Tuning a nanobody against a CoA-binding protein

The target, a CoA-binding protein from Bacillota: MNKDLFLALNHWAVVGDVLNPEKFAYKIVQKLLRKGYEVSRVHPRGGDGVYVSLKDLPKQPDVLCLVINPKTGLEYVTEAAGLGVTHAWLQPGADAEEVVKHCQGLGMQVVQSCVLVELGLREKAEESRE

The starting binder, a nanobody: QVQLVESGGGLVQAGGSLRLSCAASGRTDNIYAYGWFRQAPGKEREFVAVVLRSSGDTDYAHSVKGRFTISRDNAKNTVYLQMNSLKPEDTAVYYCAVRDKNRRGIFKTYWGQGTQVTVSS

Predicted structure:
């Protein structure tokens, strides 16, 4: 799947432990914000500034970014597809085969990669060409 | 600073076609991608289509795939949305979007004012 098509989309919903600075979900949110993306924080238990459900977001996300266990991820994929979300980015650990197949069965485009790695590689490539 | 001028909206009967255009002007040398979004009454703005400026690669919302075609003309800094087999469910304000990316990979999005598309049954 073309990762650059995903990275061209503005609003990302990041599902995971988004308030813990030691977790990848937190780091992904911070990197996306620093790179100019609009980010919504999502977790099943909620939290300060953290939504439980995608339907409660003030704007529909363009990309569902999963940084959470596959069982919970399946539930968010189902909800996202029902809202018309068509792009799912599955981080390592969230990208179990059943989650990938569920996304694809619902007509969603899927990327299996690390957002931090992909943005970092593109940043390095720009610096090298200078 | 990118300015966007949209055109092509209007009223059309179900099964008909419309072609939307959006011309970008100003500082256009860093345009990374063009997009179309739409917002129906009482609903949130949703993704419709995206095209990468350089490669021409495209992607679509499931609800419009096979009926809508996004394209761009790099010489004119213009993006198009060809909408065929229109349905009443396609009724919305359609927004052009431009994703600008600087050398450090920081994105900025510019939005058009929107153009109304109304599909009567």
């Amino acid at each position: 799947m073309n990762k650059d098509l995903f990275l061209a989309l503005n609003h990302w919903a990041v599902v995971g432990d988004v308030l813990n600075p030691e977790k990848f979900a937190y780091k992904i949110v911070q990197k996306l914000l620093r790179k100019g993306y609009e980010v919504s924080r999502v977790h099943p238990r909620g939290g300060d500034g953290v939504y439980v459900s995608l339907k409660d977001l003030p704007k529909q996300p363009d990309v569902l970014c999963l940084v959470i266990n596959p069982k919970t991820g399946l539930e968010y994929v189902t909800e996202a597809a029902g809202l018309g979300v068509t792009h799912a980015w599955l981080q390592p650990g969230a990208d179990a085969e059943e989650v990938v197949k569920h996304c694809q069965g619902l007509g969603m485009q899927v990327v299996q990669s690390c957002v931090l790695v992909e943005l970092g590689l593109r940043e390095k490539a720009e610096e090298s060409r200078e | 600073q990118v300015q966007l001028v949209e055109s092509g909206g209007g009223l059309v009967q179900a099964g008909g076609s419309l072609r939307l255009s959006c011309a970008a002007s100003g500082r256009t040398d860093n345009i990374y991608a063009y997009g179309w979004f739409r917002q129906a009454p009482g609903k949130e703005r949703e993704f419709v289509a995206v095209v990468l400026r350089s490669s021409g690669d495209t992607d679509y919302a499931h609800s419009v795939k096979g009926r809508f075609t996004i394209s761009r003309d790099n010489a004119k800094n213009t993006v198009y949305l060809q909408m065929n087999s229109l349905k009443p469910e396609d009724t919305a304000v359609y927004y052009c979007a431009v994703r600008d990316k600087n050398r450090r990979g920081i994105f900025k999005t510019y939005w058009g004012q929107g153009t109304q598309v109304t599909v009567s049954s």

The site centres on a target helix bearing Asp4, Leu5 and Ala8, followed by Leu9 and Asn10 in a loop. The binder's three CDR loops all meet this stretch. CDR3 also reaches target Lys35 and Tyr37, while framework Phe47 rests on target Leu9 and His87. Numbering runs sequentially along each chain, without an antibody scheme.

All complexes here are computed models, so every outcome is a prediction rather than a measurement. Each mutant is made from, and compared with, the best binder so far, called the template.

The first mutant combines L52A, T58Y, D59N and R99N. In the template, Leu52 lies against target Asp4 and Leu5, Thr58 grazes Leu5, and Asp59 touches Leu5 and hydrogen-bonds to target His87. Arg99 hydrogen-bonds to target Asn10 and the Ala8 backbone. This mutant is predicted to engage the target far less tightly than the template does. No reliable binding arrangement emerges, perhaps because several supports are disturbed at once.

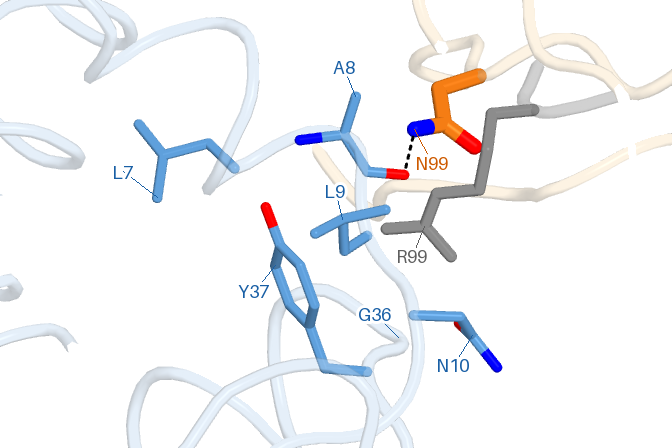
R99N near target Ala8, Asn10 and Tyr37, with the old side chain gray, the new one orange and target residues blue. Each close-up shows one of several predicted models, with close polar atoms joined by dashes; a bond that most other predictions lack is treated as absent in the text.

Next come A33V, T58S, G105R and T109Y. Ala33, Thr58 and Gly105 only brush target Ala8, Leu5 and Lys35, respectively, while Thr109 hydrogen-bonds to target Asn10. With these changes in place, predicted binding is worse, and the binder's placement is uncertain. Added bulk may be responsible, but no one change can be singled out.

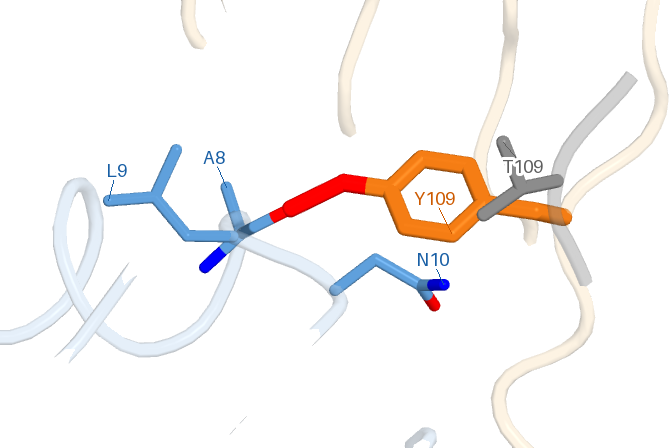
T109Y beside target Ala8, Leu9 and Asn10.

L52Y alone replaces the leucine that rests on target Asp4 and Leu5. The prediction is a large loss for binding, with no dependable model of the complex. A rigid aromatic ring may not fit where leucine meets the helix.

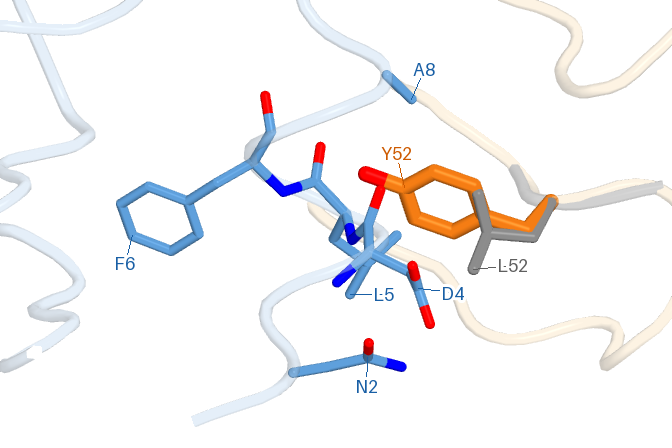
L52Y, laid onto the template's pose, with target Asp4, Leu5 and Ala8.

R99Y exchanges the arginine that hydrogen-bonds to target Ala8 and Asn10. The binder bearing it is expected to hold the target less tightly than the template does. Its contacts cannot be assigned with confidence, but tyrosine probably cannot reproduce the reach and hydrogen-bond donors of arginine.

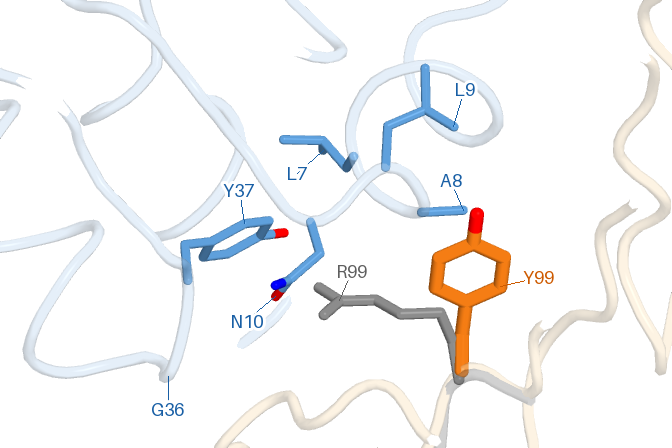
R99Y among target Ala8, Asn10 and Tyr37.

F107W enlarges a ring that sits against target Tyr37, on a residue whose backbone hydrogen-bonds to that of target Lys35. With tryptophan in place, modelled binding is about the same, so the template stays. Trp107 keeps these contacts and leans on Lys35, while binder Ile106 loses its packing there. The gain and loss may cancel.

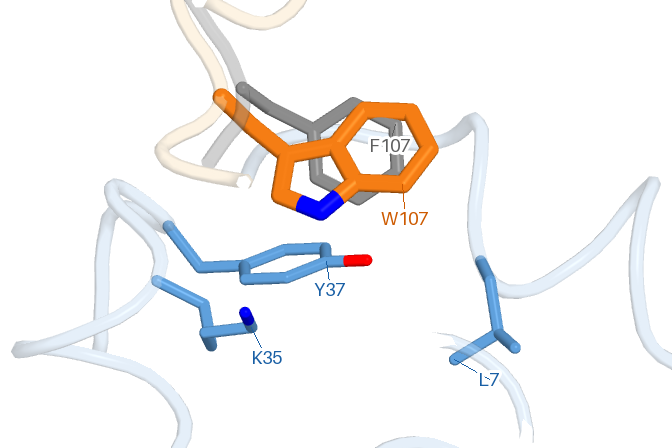
F107W with target Leu7, Lys35 and Tyr37.

Y32F removes the hydroxyl from a CDR1 tyrosine that touches target Ala8 and hydrogen-bonds to the side chain and backbone of target Asp4. The change is a predicted gain for binding, and this mutant becomes the template. Phe32 packs against Asp4 and Ala8 without those hydrogen bonds. A polar group must shed water to enter an interface, and the hydroxyl's bonds may not have repaid that cost.

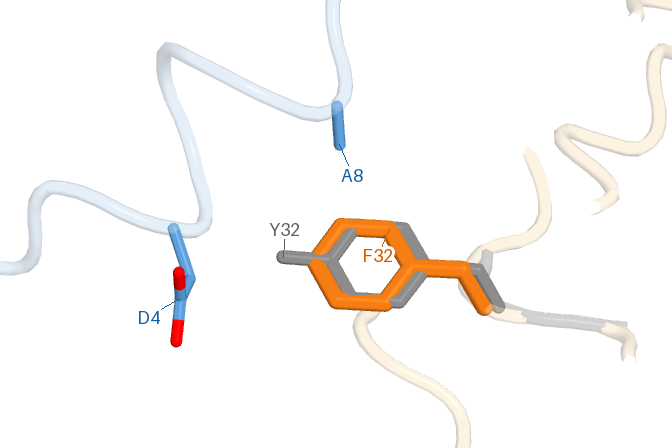
Y32F beside target Asp4 and Ala8.

The next mutant carries F32N, V50Y, L52H and F107E. All replace nonpolar residues: Phe32 and Leu52 on the target's Asp4 helix, Val50 on target Leu9, and Phe107 on target Tyr37. It is predicted to engage the target far less tightly than the template, and finds no convincing position. The lost hydrophobic surface and the extra bulk at position 50 could both contribute.

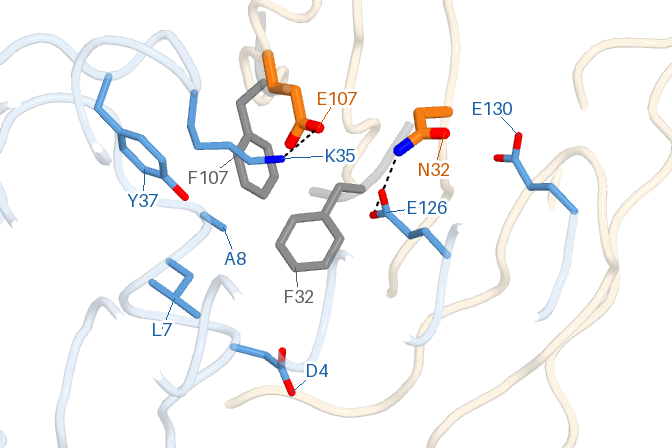
F107E and F32N with target Asp4, Ala8, Lys35 and Tyr37.

Taken alone, V50Y alters the small side chain that meets target Leu9. With this change in place, computed binding is far worse, and the complex is poorly defined. The space beside Leu9 probably accommodates valine but is too tight for tyrosine.

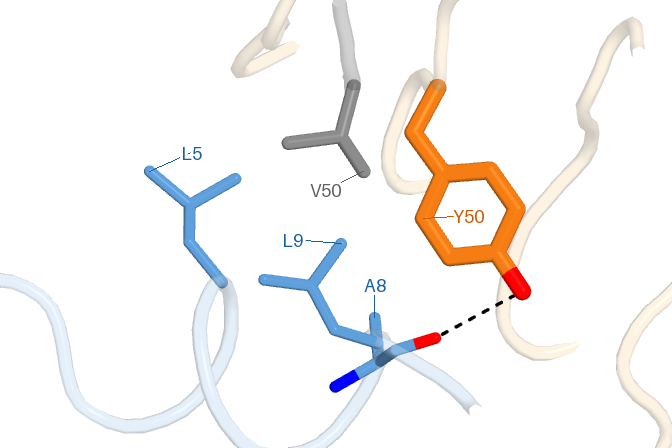
V50Y near target Leu5, Ala8 and Leu9.

Now consider T58M, K101G, I106L and F107P. In this template, Thr58 skims target Leu5, Lys101 forms a salt bridge with target Glu126, Ile106 rests on target Lys35, and Phe107 engages target Lys35 and Tyr37. The set amounts to a large predicted loss. Met58 still skims Leu5, but Gly101 and Pro107 make no lasting contact, and Leu106 only grazes target Leu33, Arg34 and Gly36. Contacts shift elsewhere too: Val50 leaves target Leu9, while Phe32 gains target Leu7. Proline lacks both an aromatic ring and a backbone NH, which may unseat CDR3, although the missing salt bridge could also matter.

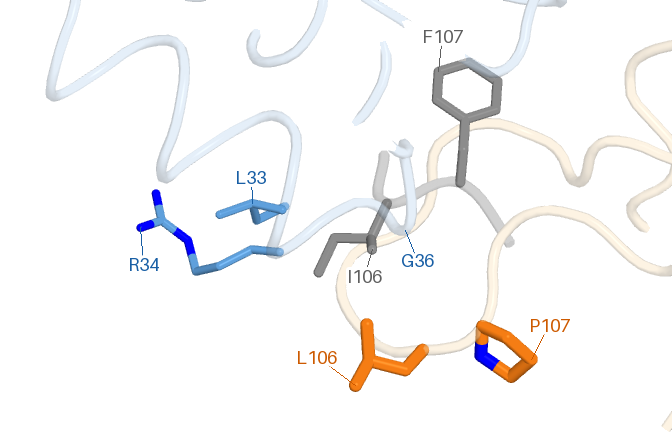
F107P and I106L near target Leu33, Arg34 and Gly36, with the template laid onto the mutant's pose.

L52M substitutes an unbranched chain for the leucine against target Asp4 and Leu5. In the prediction, this binder holds the target far less tightly than the template does. No trustworthy structure is available to explain so large an effect. Since tyrosine also fares badly here, leucine's particular shape may matter more than hydrophobicity alone.

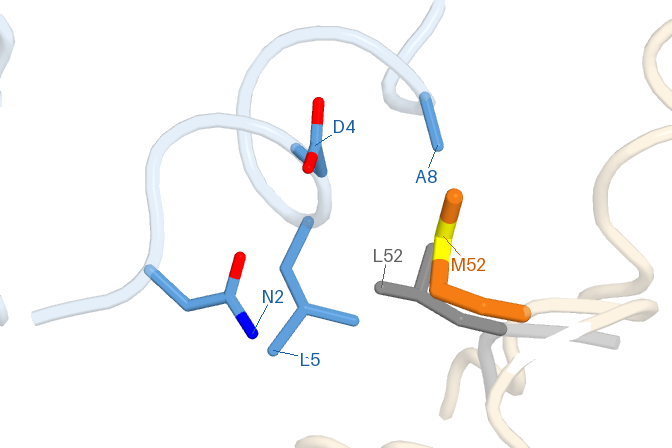
L52M beside target Asn2, Asp4, Leu5 and Ala8.

Another mutant joins F32W, D57Y, T58E and R104N. Phe32 covers target Asp4 and Ala8, Asp57 hydrogen-bonds to target Asn2 and touches Leu5, Thr58 brushes that leucine, and the Arg104 backbone bonds to target Lys35. With these in place, binding is expected to be far worse, and the binder has no clear orientation. Larger rings may crowd the helix, though the effects cannot be separated.

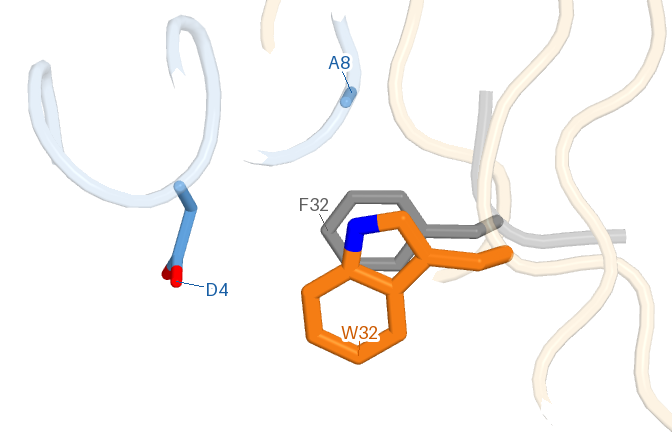
F32W with target Asp4 and Ala8.

D57N neutralizes the aspartate that contacts target Asn2 and Leu5, with little change in size. This is a loss for modelled binding. Asn57 only just reaches either residue, and binder Asp59 loses its packing against target His87 and Gln109. The carboxylate, a stronger hydrogen-bond acceptor than the amide, may help position CDR2.

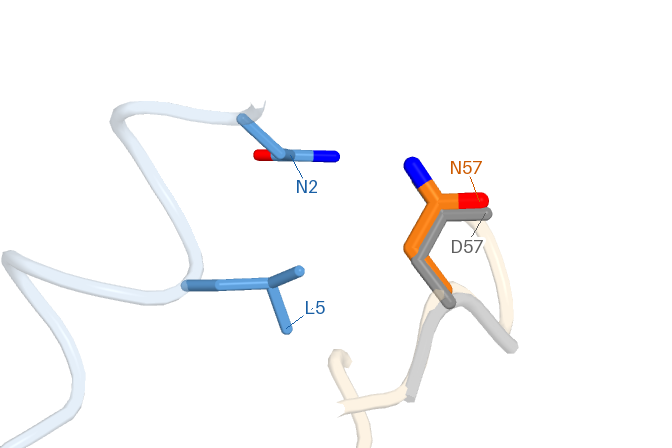
D57N beside target Asn2 and Leu5.

G105E adds an acidic side chain where glycine lightly touches target Lys35. The binder bearing it is predicted to engage the target more tightly, and becomes the template. Glu105 lies along Arg122, Glu123 and Glu126 of another target helix. This new packing apparently outweighs both the like charge of Glu126 nearby and the loss of binder Lys101's salt bridge to it.

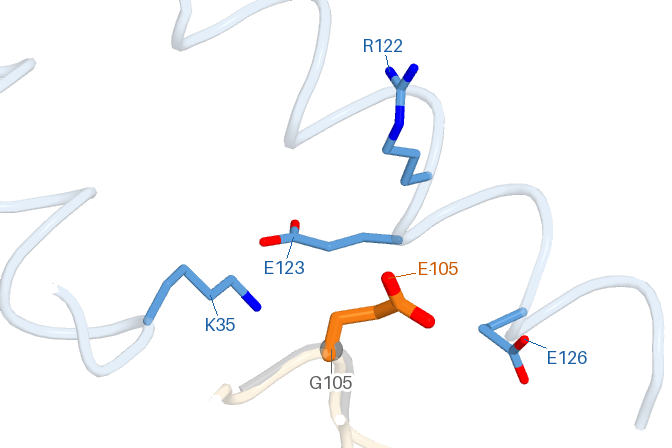
G105E with target Lys35, Arg122, Glu123 and Glu126.

K101R replaces a lysine that now has no persistent target contact. With arginine in place, predicted binding is far worse. Arg101 comes close to target Arg122 without gaining a salt bridge, which suggests uncompensated repulsion in this setting.

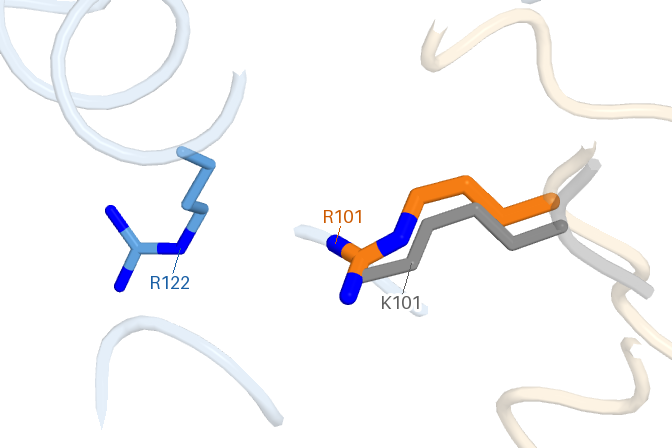
K101R near target Arg122.

D57Y puts a ring in place of the aspartate, which in this template rests on target Leu5. The computed result is a large loss for binding, with no settled arrangement of the partners. Together with D57N, this suggests that the position favors a short, acidic side chain.

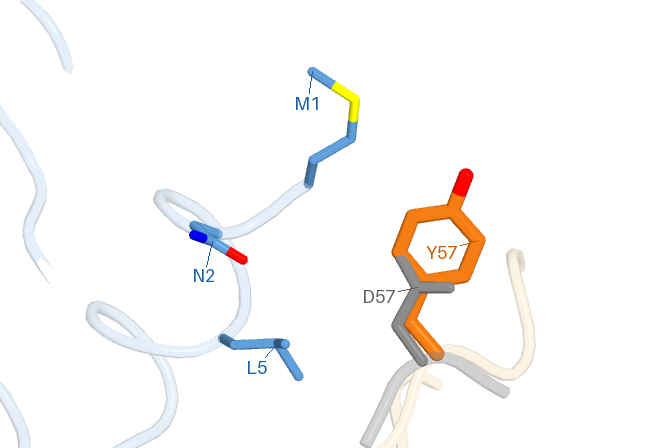
D57Y beside target Met1, Asn2 and Leu5.

T58S, K101R, E105G and F107Y are made together. Beforehand, Thr58 grazes target Leu5, Lys101 has no steady partner, Glu105 lies along the target's Arg122 helix, and Phe107 engages target Lys35 and Tyr37. This mutant is predicted to bind more tightly than the template, and replaces it. Ser58 still grazes Leu5, and Gly105 makes only glancing contact. Tyr107 keeps the old interactions and adds target Leu119. Arg101 remains near target Arg122, but now packs against it and forms salt bridges with target Asp4 and Glu126. Elsewhere, binder Asn30 gains a hydrogen bond to target Arg129, and Arg99 reaches target Tyr37. Removing Glu105 may free Arg101 to pair with the target's acids, which would explain why K101R alone fares so differently, but no single change can take the credit.

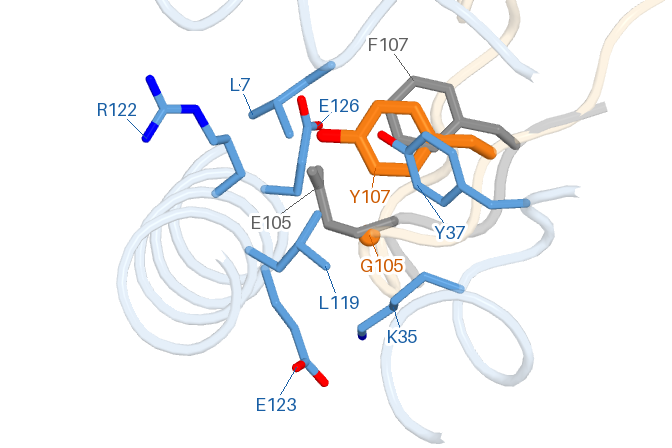
F107Y and E105G with target Lys35, Tyr37, Leu119 and Glu126.

This last mutant is the best overall, with predicted binding far better than that of the starting nanobody. It carries Y32F, T58S, K101R and F107Y, with position 105 back to glycine.

Its sequence is: QVQLVESGGGLVQAGGSLRLSCAASGRTDNIFAYGWFRQAPGKEREFVAVVLRSSGDSDYAHSVKGRFTISRDNAKNTVYLQMNSLKPEDTAVYYCAVRDRNRRGIYKTYWGQGTQVTVSS

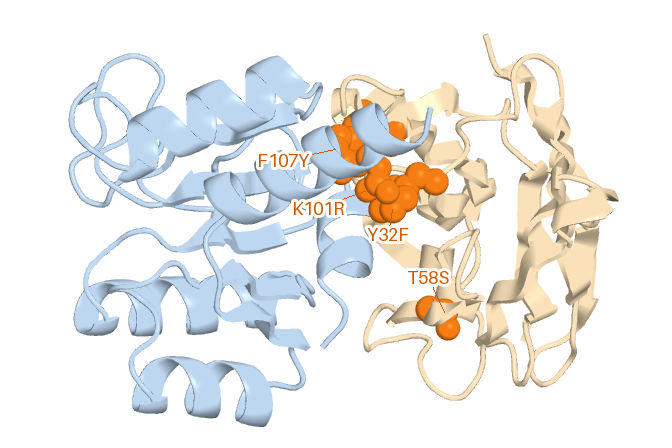
The final complex, with the target pale blue, the binder pale orange and side chains that differ from the start as orange spheres.

Against this target, the predictions favor a closely fitted nonpolar surface over Asp4, Leu5, Ala8 and Leu9, supplied by binder Phe32, Phe47, Val50 and Leu52. Phenylalanine is preferred to tyrosine at position 32, even at the cost of hydrogen bonds. Around this patch, the favored binder uses Asp57 to bond with target Asn2, Asp59 with target His87, and Arg99 with target Ala8 and Asn10. Position 107 suits an aromatic residue that covers target Tyr37 while its backbone pairs with target Lys35. Reaching the helix around target Glu126 also appears useful, through either Glu105 or a salt-bridged Arg101 on the binder.

The predictions argue against tyrosine at binder positions 50, 52, 57 and 99, and against even the conservative changes L52M and D57N. They also disfavor combining Arg101 with Glu105: a positive charge placed near target Arg122 seems to need acidic partners on the target within reach.